# Editing a nanobody against a bacterial GCN5 family acetyltransferase

The target is a bacterial GCN5 family acetyltransferase: MDWARLKTELGADNFDNGRTPEQYQRSFAASYSVCFALDGERIIGKARALSDGVCNAYIVDVWTQSDYRRQGIASSLVKQILADLQGQHVCLFTDDQQTFYHRLGFEEETTGMSQVIGQWLEKA

The starting nanobody, numbered sequentially along its chain: EVQVVESGGGLVQPGGSLRLSCAASGFSFNDIKNTIAWYRQAPGNQHERVAIITDDGEITYRDSVKGRFTISRDNAKNTGYLQMNSLKSEDTAVYYCATILIIPRGHIHYLTYWGQGTQVTVSS

Folding the sequences together gives this model.
């Protein structure tokens, strides 16, 4: 995977969140399940999940390039991820895609809690 | 060889109706998950997306055609349809069908096959 190119594609689509190419690589390498969508050699979508492999999972980094949206790509990415998570309780956060995730079998939870510890992306 | 052929275009008065068909060959809708999209292009304009129907039936319309156009698919006939009602002069364009194959082979592979287009003319 060309992580510098992924960062550039995300930046051009206004979805780069400040990770370096190395940080993109490390976060994806640490993931339990990873899926990319490709148009030829162009990266047009991604998703990943964190999991203990047993009972709990968290989906993050779901993205489809803006010109490719609403064509079933995001659904295929998430379905591939969910196939790796059989038997687990799967969580995610979304600001405005509740209808999309509801169609995939997710239900809204009444409470979510989050905190950034220190400065985001500053550790090493 | 995958091929996509549109039909059903023509000349119609404002307020009239047309039904476009999108016949695919070289693969079966039952064998390969695919999304059917209709695009249109008027002279001097870029392509614009009109309607999409995914393999699992999710439908999206361009705002300017909502309530007037209906996309559907018949997987047994390997065919998609665009029913266009209450046609307006601004609907005049060449209409293109795209069949978008989403193939899970390691990564998710996005492959688009276009028809050659069918002319729709709405003349007062």
């Amino acid at each position: 995977m060309d992580w510098a190119r992924l960062k550039t594609e995300l930046g051009a689509d206004n979805f780069d969140n400040g990770r370096t190419p190395e940080q993109y690589q490390r976060s994806f390498a640490a993931s339990y399940s990873v899926c990319f969508a490709l148009d030829g050699e162009r990266i047009i979508g991604k998703a990943r999940a964190l999991s203990d492999g047993v009972c709990n999972a968290y989906i993050v980094d779901v993205w489809t390039q803006s010109d490719y949206r609403r064509q079933g790509i995001a659904s295929s990415l998430v379905k591939q991820i969910l196939a790796d998570l059989q038997g687990q309780h799967v969580c995610l956060f979304t600001d405005d895609q509740q209808t999309f995730y509801h169609r995939l079998g997710f239900e809204e939870e009444t409470t979510g809690m989050s905190q950034v510890i220190g400065q985001w992306l500053e550790k090493a | 060889e995958v091929q996509v052929v549109e039909s059903g275009g023509g000349l119609v008065q404002p307020g009239g109706s047309l039904r476009l068909s999108c016949a695919a060959s070289g693969f079966s809708f039952n064998d390969i998950k695919n999304t059917i999209a209709w695009y249109r292009q008027a002279p001097g304009n870029q392509h614009e997306r009109v309607a999409i129907i995914t393999d699992d039936g999710e439908i999206t319309y361009r705002d300017s055609v909502k309530g007037r156009f209906t996309i559907s698919r018949d997987n047994a006939k390997n065919t998609g349809y665009l029913q266009m009602n209450s046609l307006k002069s601004e609907d005049t364009a060449v209409y293109y069908c795209a069949t978008i194959l989403i193939i899970p082979r390691g990564h998710i592979h996005y492959l688009t096959y276009w028809g050659q287009g069918t002319q729709v003319t709405v003349s007062s």

All structures and binding effects described here come from computation rather than measurement.

## Round 1: Tyr110His

Scoring Tyr110His, in the nanobody's CDR3 loop, suggests poorer binding to the target. Histidine keeps an aromatic ring but is smaller and more polar. Neither version has a reliably modelled position on the target, so contacts cannot explain the difference. The starting nanobody remains the parent sequence, meaning the best design so far and the base for the next edit.

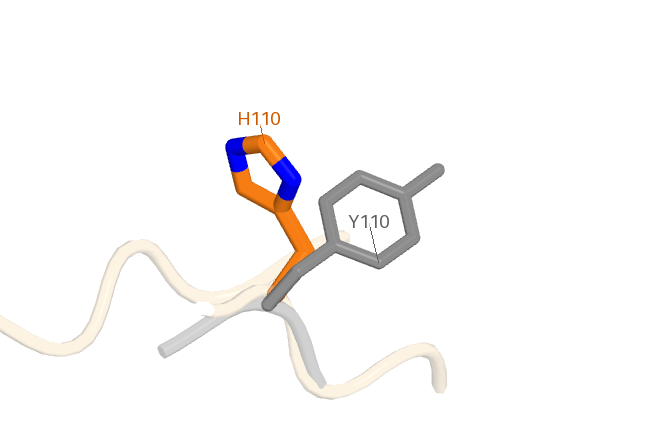
Tyr110His with the old binder laid onto the new pose, old side chain in gray and new in orange, and no target residue (blue in other close-ups) near enough to draw. Throughout, dashed lines are the polar contacts of just the one model drawn; the discussion ignores those that don't recur across predictions.

## Round 2: Ile108Val

Relative to the parent sequence, Ile108Val in CDR3 makes the predicted interaction weaker. Valine branches like isoleucine but is one carbon smaller. There is again no trustworthy complex to show what that carbon touches, and Ile108 stays.

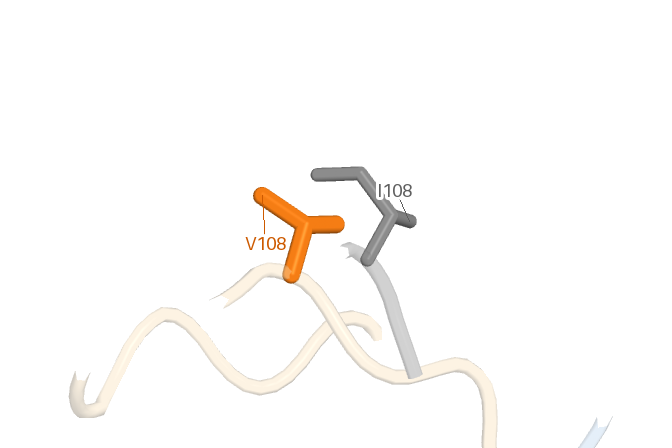
Ile108Val with the old binder laid onto the new pose and no target residue close enough to draw.

## Round 3: Glu58Tyr

When Glu58Tyr is introduced into CDR2, binding is predicted to weaken. The edit trades a negative charge for a bulky neutral ring. With both versions placed so uncertainly, either the lost charge or the added bulk could be responsible. The parent sequence keeps Glu58.

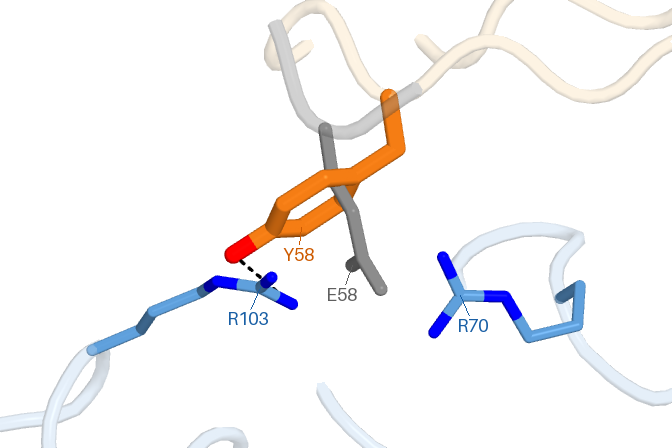
Glu58Tyr, shown with target residues Arg70 and Arg103.

## Round 4: Asp56Phe

Modelling Asp56Phe, also in CDR2, suggests poorer binding. A short acidic side chain gives way to a large hydrophobic one that cannot form salt bridges. Neither complex is dependable enough to reveal a cause, and the edit is dropped.

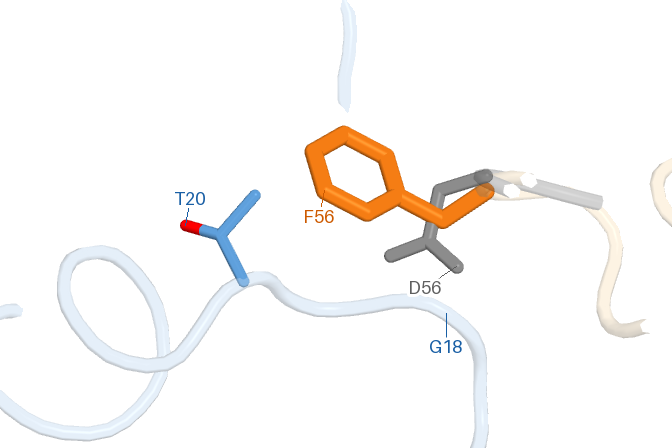
Asp56Phe with the old binder laid onto the new pose, alongside target residues Gly18 and Thr20.

## Round 5: Ile102Leu

Compared with the parent sequence, Ile102Leu in CDR3 makes the computed interaction stronger. The nanobody now takes up a well-defined position, with Leu102 resting against target Gly72 and Ile73, where a loop runs into a helix.

Leucine has the same atoms as isoleucine but branches one carbon farther from the backbone. That shape may fit better beside a glycine, where the target's main chain lies exposed. Ile102Leu is carried forward.

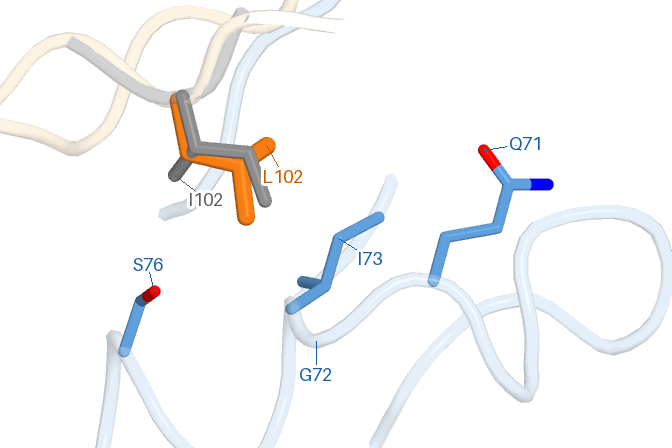
Ile102Leu, shown with target residues Gln71, Gly72, Ile73 and Ser76.

## Round 6: Ile108Val

When Ile108Val is introduced into the new parent sequence, predicted binding is greatly weakened. Ile108 nestles between Cys35 and Ala37 on a target strand and Ser76 on a target helix, while its backbone hydrogen-bonds to the backbone of target Phe36 and Leu38.

With valine, the nanobody no longer has a reliable placement. Valine could in principle make the same backbone bonds, so the likelier problem is a side chain too short to fill the space between strand and helix. Ile108 stays.

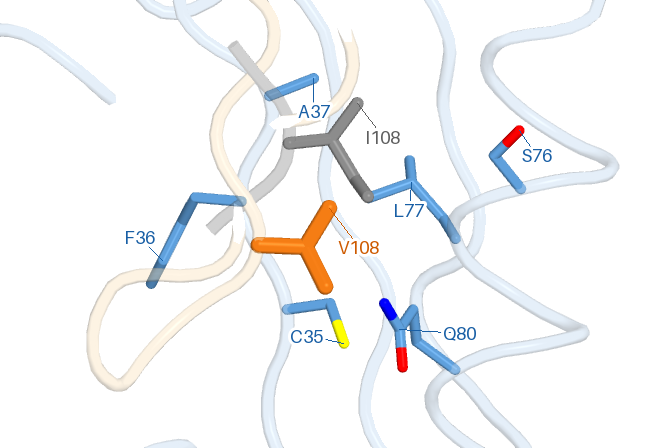
Ile108Val, shown with target residues Cys35, Phe36, Ala37, Ser76, Leu77 and Gln80.

## Round 7: Lys33Pro

Scoring Lys33Pro, in CDR1, suggests better binding to the target. The nanobody's Lys33 sits near target Lys79, putting two positive charges close together, whereas proline makes no lasting contact with the target. Elsewhere, binder Ile108 gains contact with target Gln80, and the backbone of binder Gly106 loses its hydrogen bond to that residue.

Relief of charge repulsion is a plausible reason for the gain, though proline may also help by stiffening the loop. Pro33 joins Leu102 in the parent sequence.

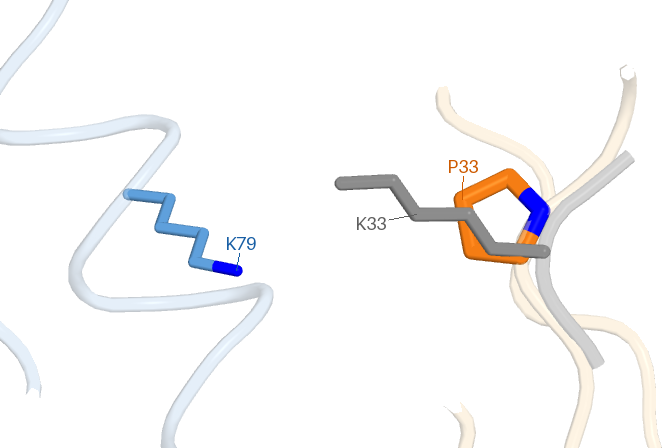
Lys33Pro, shown with target residue Lys79.

## Round 8: Leu102Ile

Relative to the parent sequence, Leu102Ile makes the modelled interaction weaker. This restores the original CDR3 residue with Pro33 now present. Both side chains touch target Gly72 and Ile73, so the contact partners alone do not explain the result. It does agree with round 5 in pointing to a preference for leucine's shape, and Leu102 is retained.

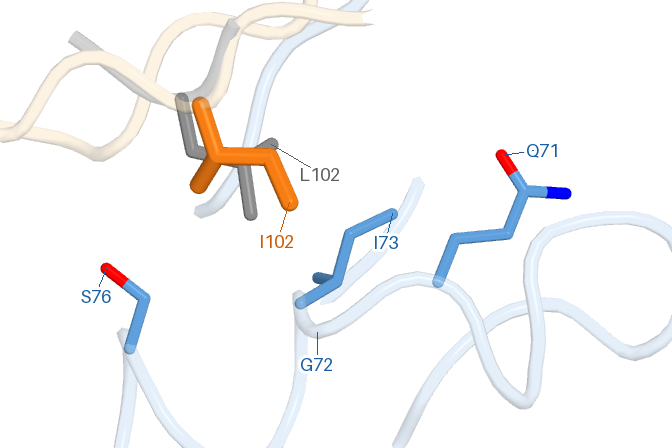
Leu102Ile, shown with target residues Gln71, Gly72, Ile73 and Ser76.

## Round 9: His107Ile

When His107Ile is introduced into CDR3, binding is expected to weaken. Histidine lies against both Phe36 and Leu38 on the target strand, while isoleucine keeps only the Leu38 contact. A flat ring probably meets the phenylalanine better than a branched chain does, even though isoleucine is more hydrophobic. His107 stays.

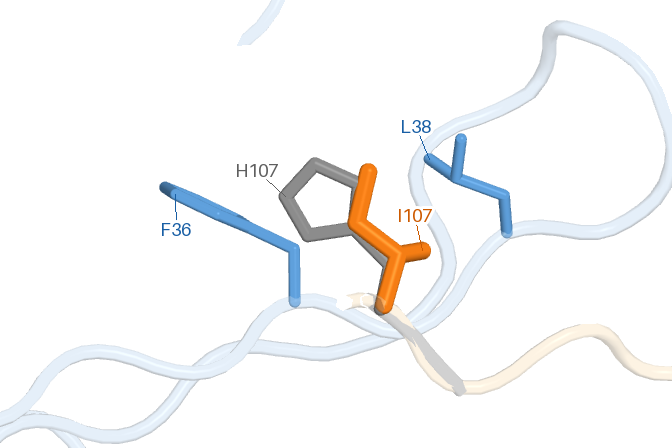
His107Ile, shown with target residues Phe36 and Leu38.

## Round 10: Ile108Leu

Modelling Ile108Leu suggests essentially unchanged binding. Like isoleucine, leucine at this CDR3 position touches target Cys35, Ala37, Ser76, Leu77 and Gln80, and it keeps the backbone hydrogen bonds to Phe36 and Leu38. Nearby, binder Leu102 trades its contact with target Gly72 for one with Ser76.

Leucine seems to supply the bulk that valine lacks. With no predicted advantage, however, it is not carried forward.

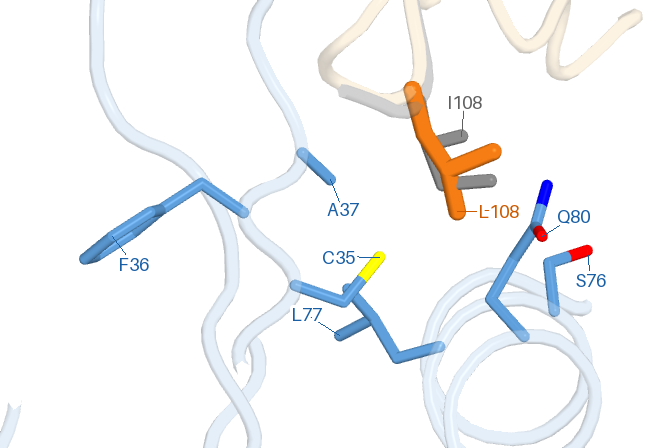
Ile108Leu, shown with target residues Cys35, Phe36, Ala37, Ser76, Leu77 and Gln80.

## Round 11: Tyr110Glu

Compared with the parent sequence, Tyr110Glu makes the predicted interaction far weaker. This CDR3 tyrosine sits among target Asp39, Ile44, Tyr68, Gln71 and Ile73. It also hydrogen-bonds to Gln71 and pairs its backbone with that of target Leu38.

The glutamate variant cannot be placed with confidence. Losing the ring probably removes much of that packing, and a negative charge near Asp39 may add repulsion. Tyr110 is kept.

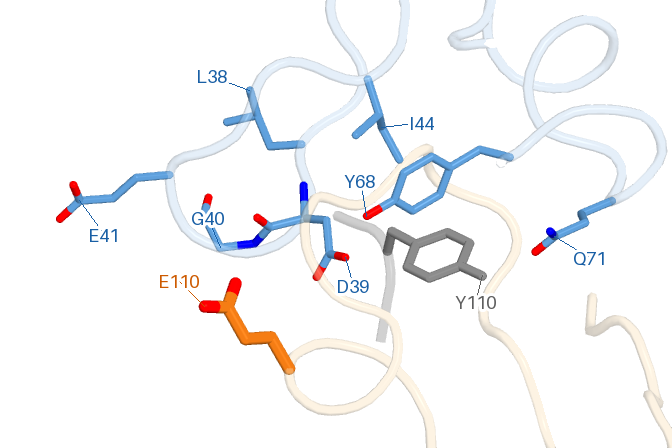
Tyr110Glu laid onto the earlier design's pose, with target residues including Leu38, Asp39, Ile44, Tyr68 and Gln71.

## Round 12: Asn34Thr

When Asn34Thr is introduced into CDR1, predicted binding improves. Neither residue is in consistent contact with the target, and the differences appear elsewhere. Binder Thr54 now touches target Gly72 and binder Leu102 adds target Ser76, while binder Thr60 loses a hydrogen bond to target Arg70.

The effect looks indirect, with threonine perhaps adjusting how the neighbouring loops sit. The parent sequence now carries Pro33, Thr34 and Leu102.

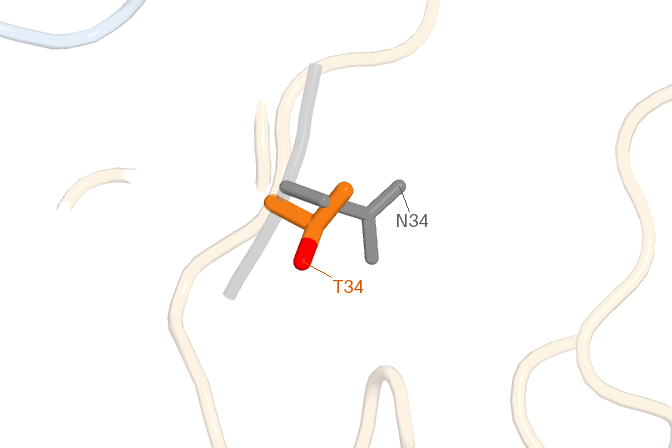
Asn34Thr, with no target residue close enough to draw.

## Round 13: Tyr110Asn

Scoring Tyr110Asn suggests much poorer binding. In the parent sequence, the tyrosine still reaches from target Asp39 and Ile44 across to Tyr68, Gln71 and Ile73. With asparagine, no dependable complex emerges.

Asparagine is neutral and can form hydrogen bonds, so charge alone is unlikely to explain round 11. The common thread appears to be loss of the large aromatic side chain, which also fits the result for the smaller histidine in round 1. Tyr110 stays.

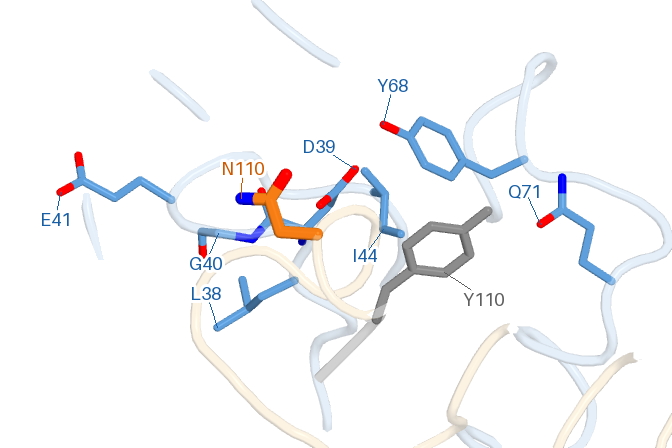
Tyr110Asn laid onto the earlier design's pose, with target residues including Leu38, Asp39, Ile44, Tyr68 and Gln71.

## Round 14: Ile108Leu

Relative to the parent sequence, which now includes Thr34, Ile108Leu makes the computed interaction weaker. Leucine again keeps isoleucine's packing partners and backbone hydrogen bonds, but binder Leu102 loses contact with both Gly72 and Ser76 on the target.

The cost may therefore fall on the neighbouring side chain. An edit that looks neutral in one background, as this one does in round 10, need not be neutral in another. Ile108 is retained.

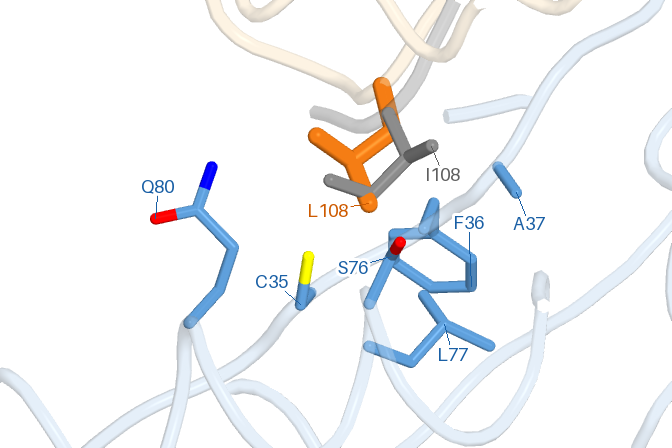
Ile108Leu, shown among target residues Cys35, Phe36, Ala37, Ser76, Leu77 and Gln80.

## Round 15: Leu102Tyr

When Leu102Tyr is introduced into CDR3, predicted binding falls sharply. Leucine fits against target Gly72, Ile73 and Ser76, whereas the tyrosine variant has no well-defined position on the target. A site that distinguishes leucine from isoleucine probably has little room for a large, rigid ring. Leu102 stays.

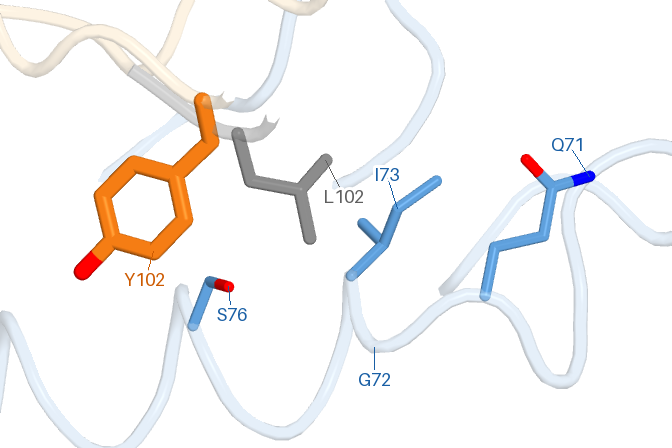
Leu102Tyr, shown with target residues Gln71, Gly72, Ile73 and Ser76.

## What this target wants from a binder

The best design overall combines Lys33Pro, Asn34Thr and Ile102Leu. It has a confidently modelled interface and is predicted to bind far better than the starting nanobody.

Its sequence is: EVQVVESGGGLVQPGGSLRLSCAASGFSFNDIPTTIAWYRQAPGNQHERVAIITDDGEITYRDSVKGRFTISRDNAKNTGYLQMNSLKSEDTAVYYCATILLIPRGHIHYLTYWGQGTQVTVSS

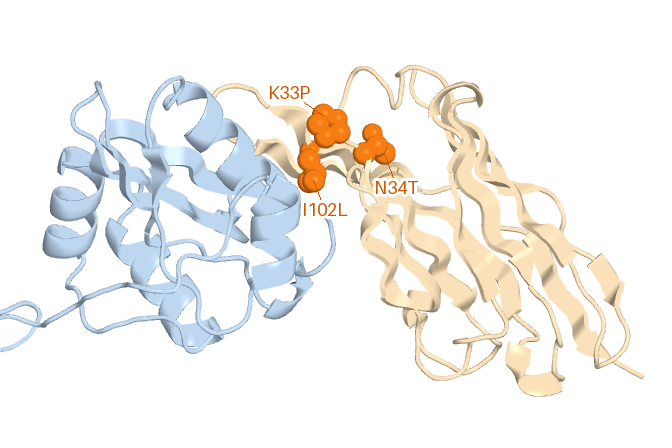
The whole final complex, with the target in pale blue, the binder in pale orange and the side chains that differ from the start as orange spheres.

The predictions favor a CDR3 that hydrogen-bonds to the backbone of the target strand at Phe36 and Leu38 while its side chains cover that strand and the adjacent helix. On the binder, that means leucine at 102 against the start of the helix, a histidine ring at 107, isoleucine at 108 between strand and helix, and a large aromatic tyrosine at 110.

In CDR2, they favor acidic residues facing the target's positive charges. In the final model, binder Asp56 forms a salt bridge with target Lys79 and a hydrogen bond with Ser75, while binder Glu58 forms a salt bridge with target Arg70 and touches Arg103. This may explain rounds 3 and 4, although those edits are tested only in the starting sequence. Binder Thr35, Ile52 and Thr54 also gather around target Gln71, but no edit probes them. In CDR1, proline at 33 and threonine at 34 are preferred despite making no steady contact.

The largest predicted losses come from shrinking binder position 108, replacing the ring at 110 with a smaller polar or acidic side chain, and putting a bulky ring at 102. The models also argue against isoleucine at 102 or 107, leucine at 108 alongside Thr34, aromatic replacements for the two CDR2 acids and, probably, a positive charge beside target Lys79.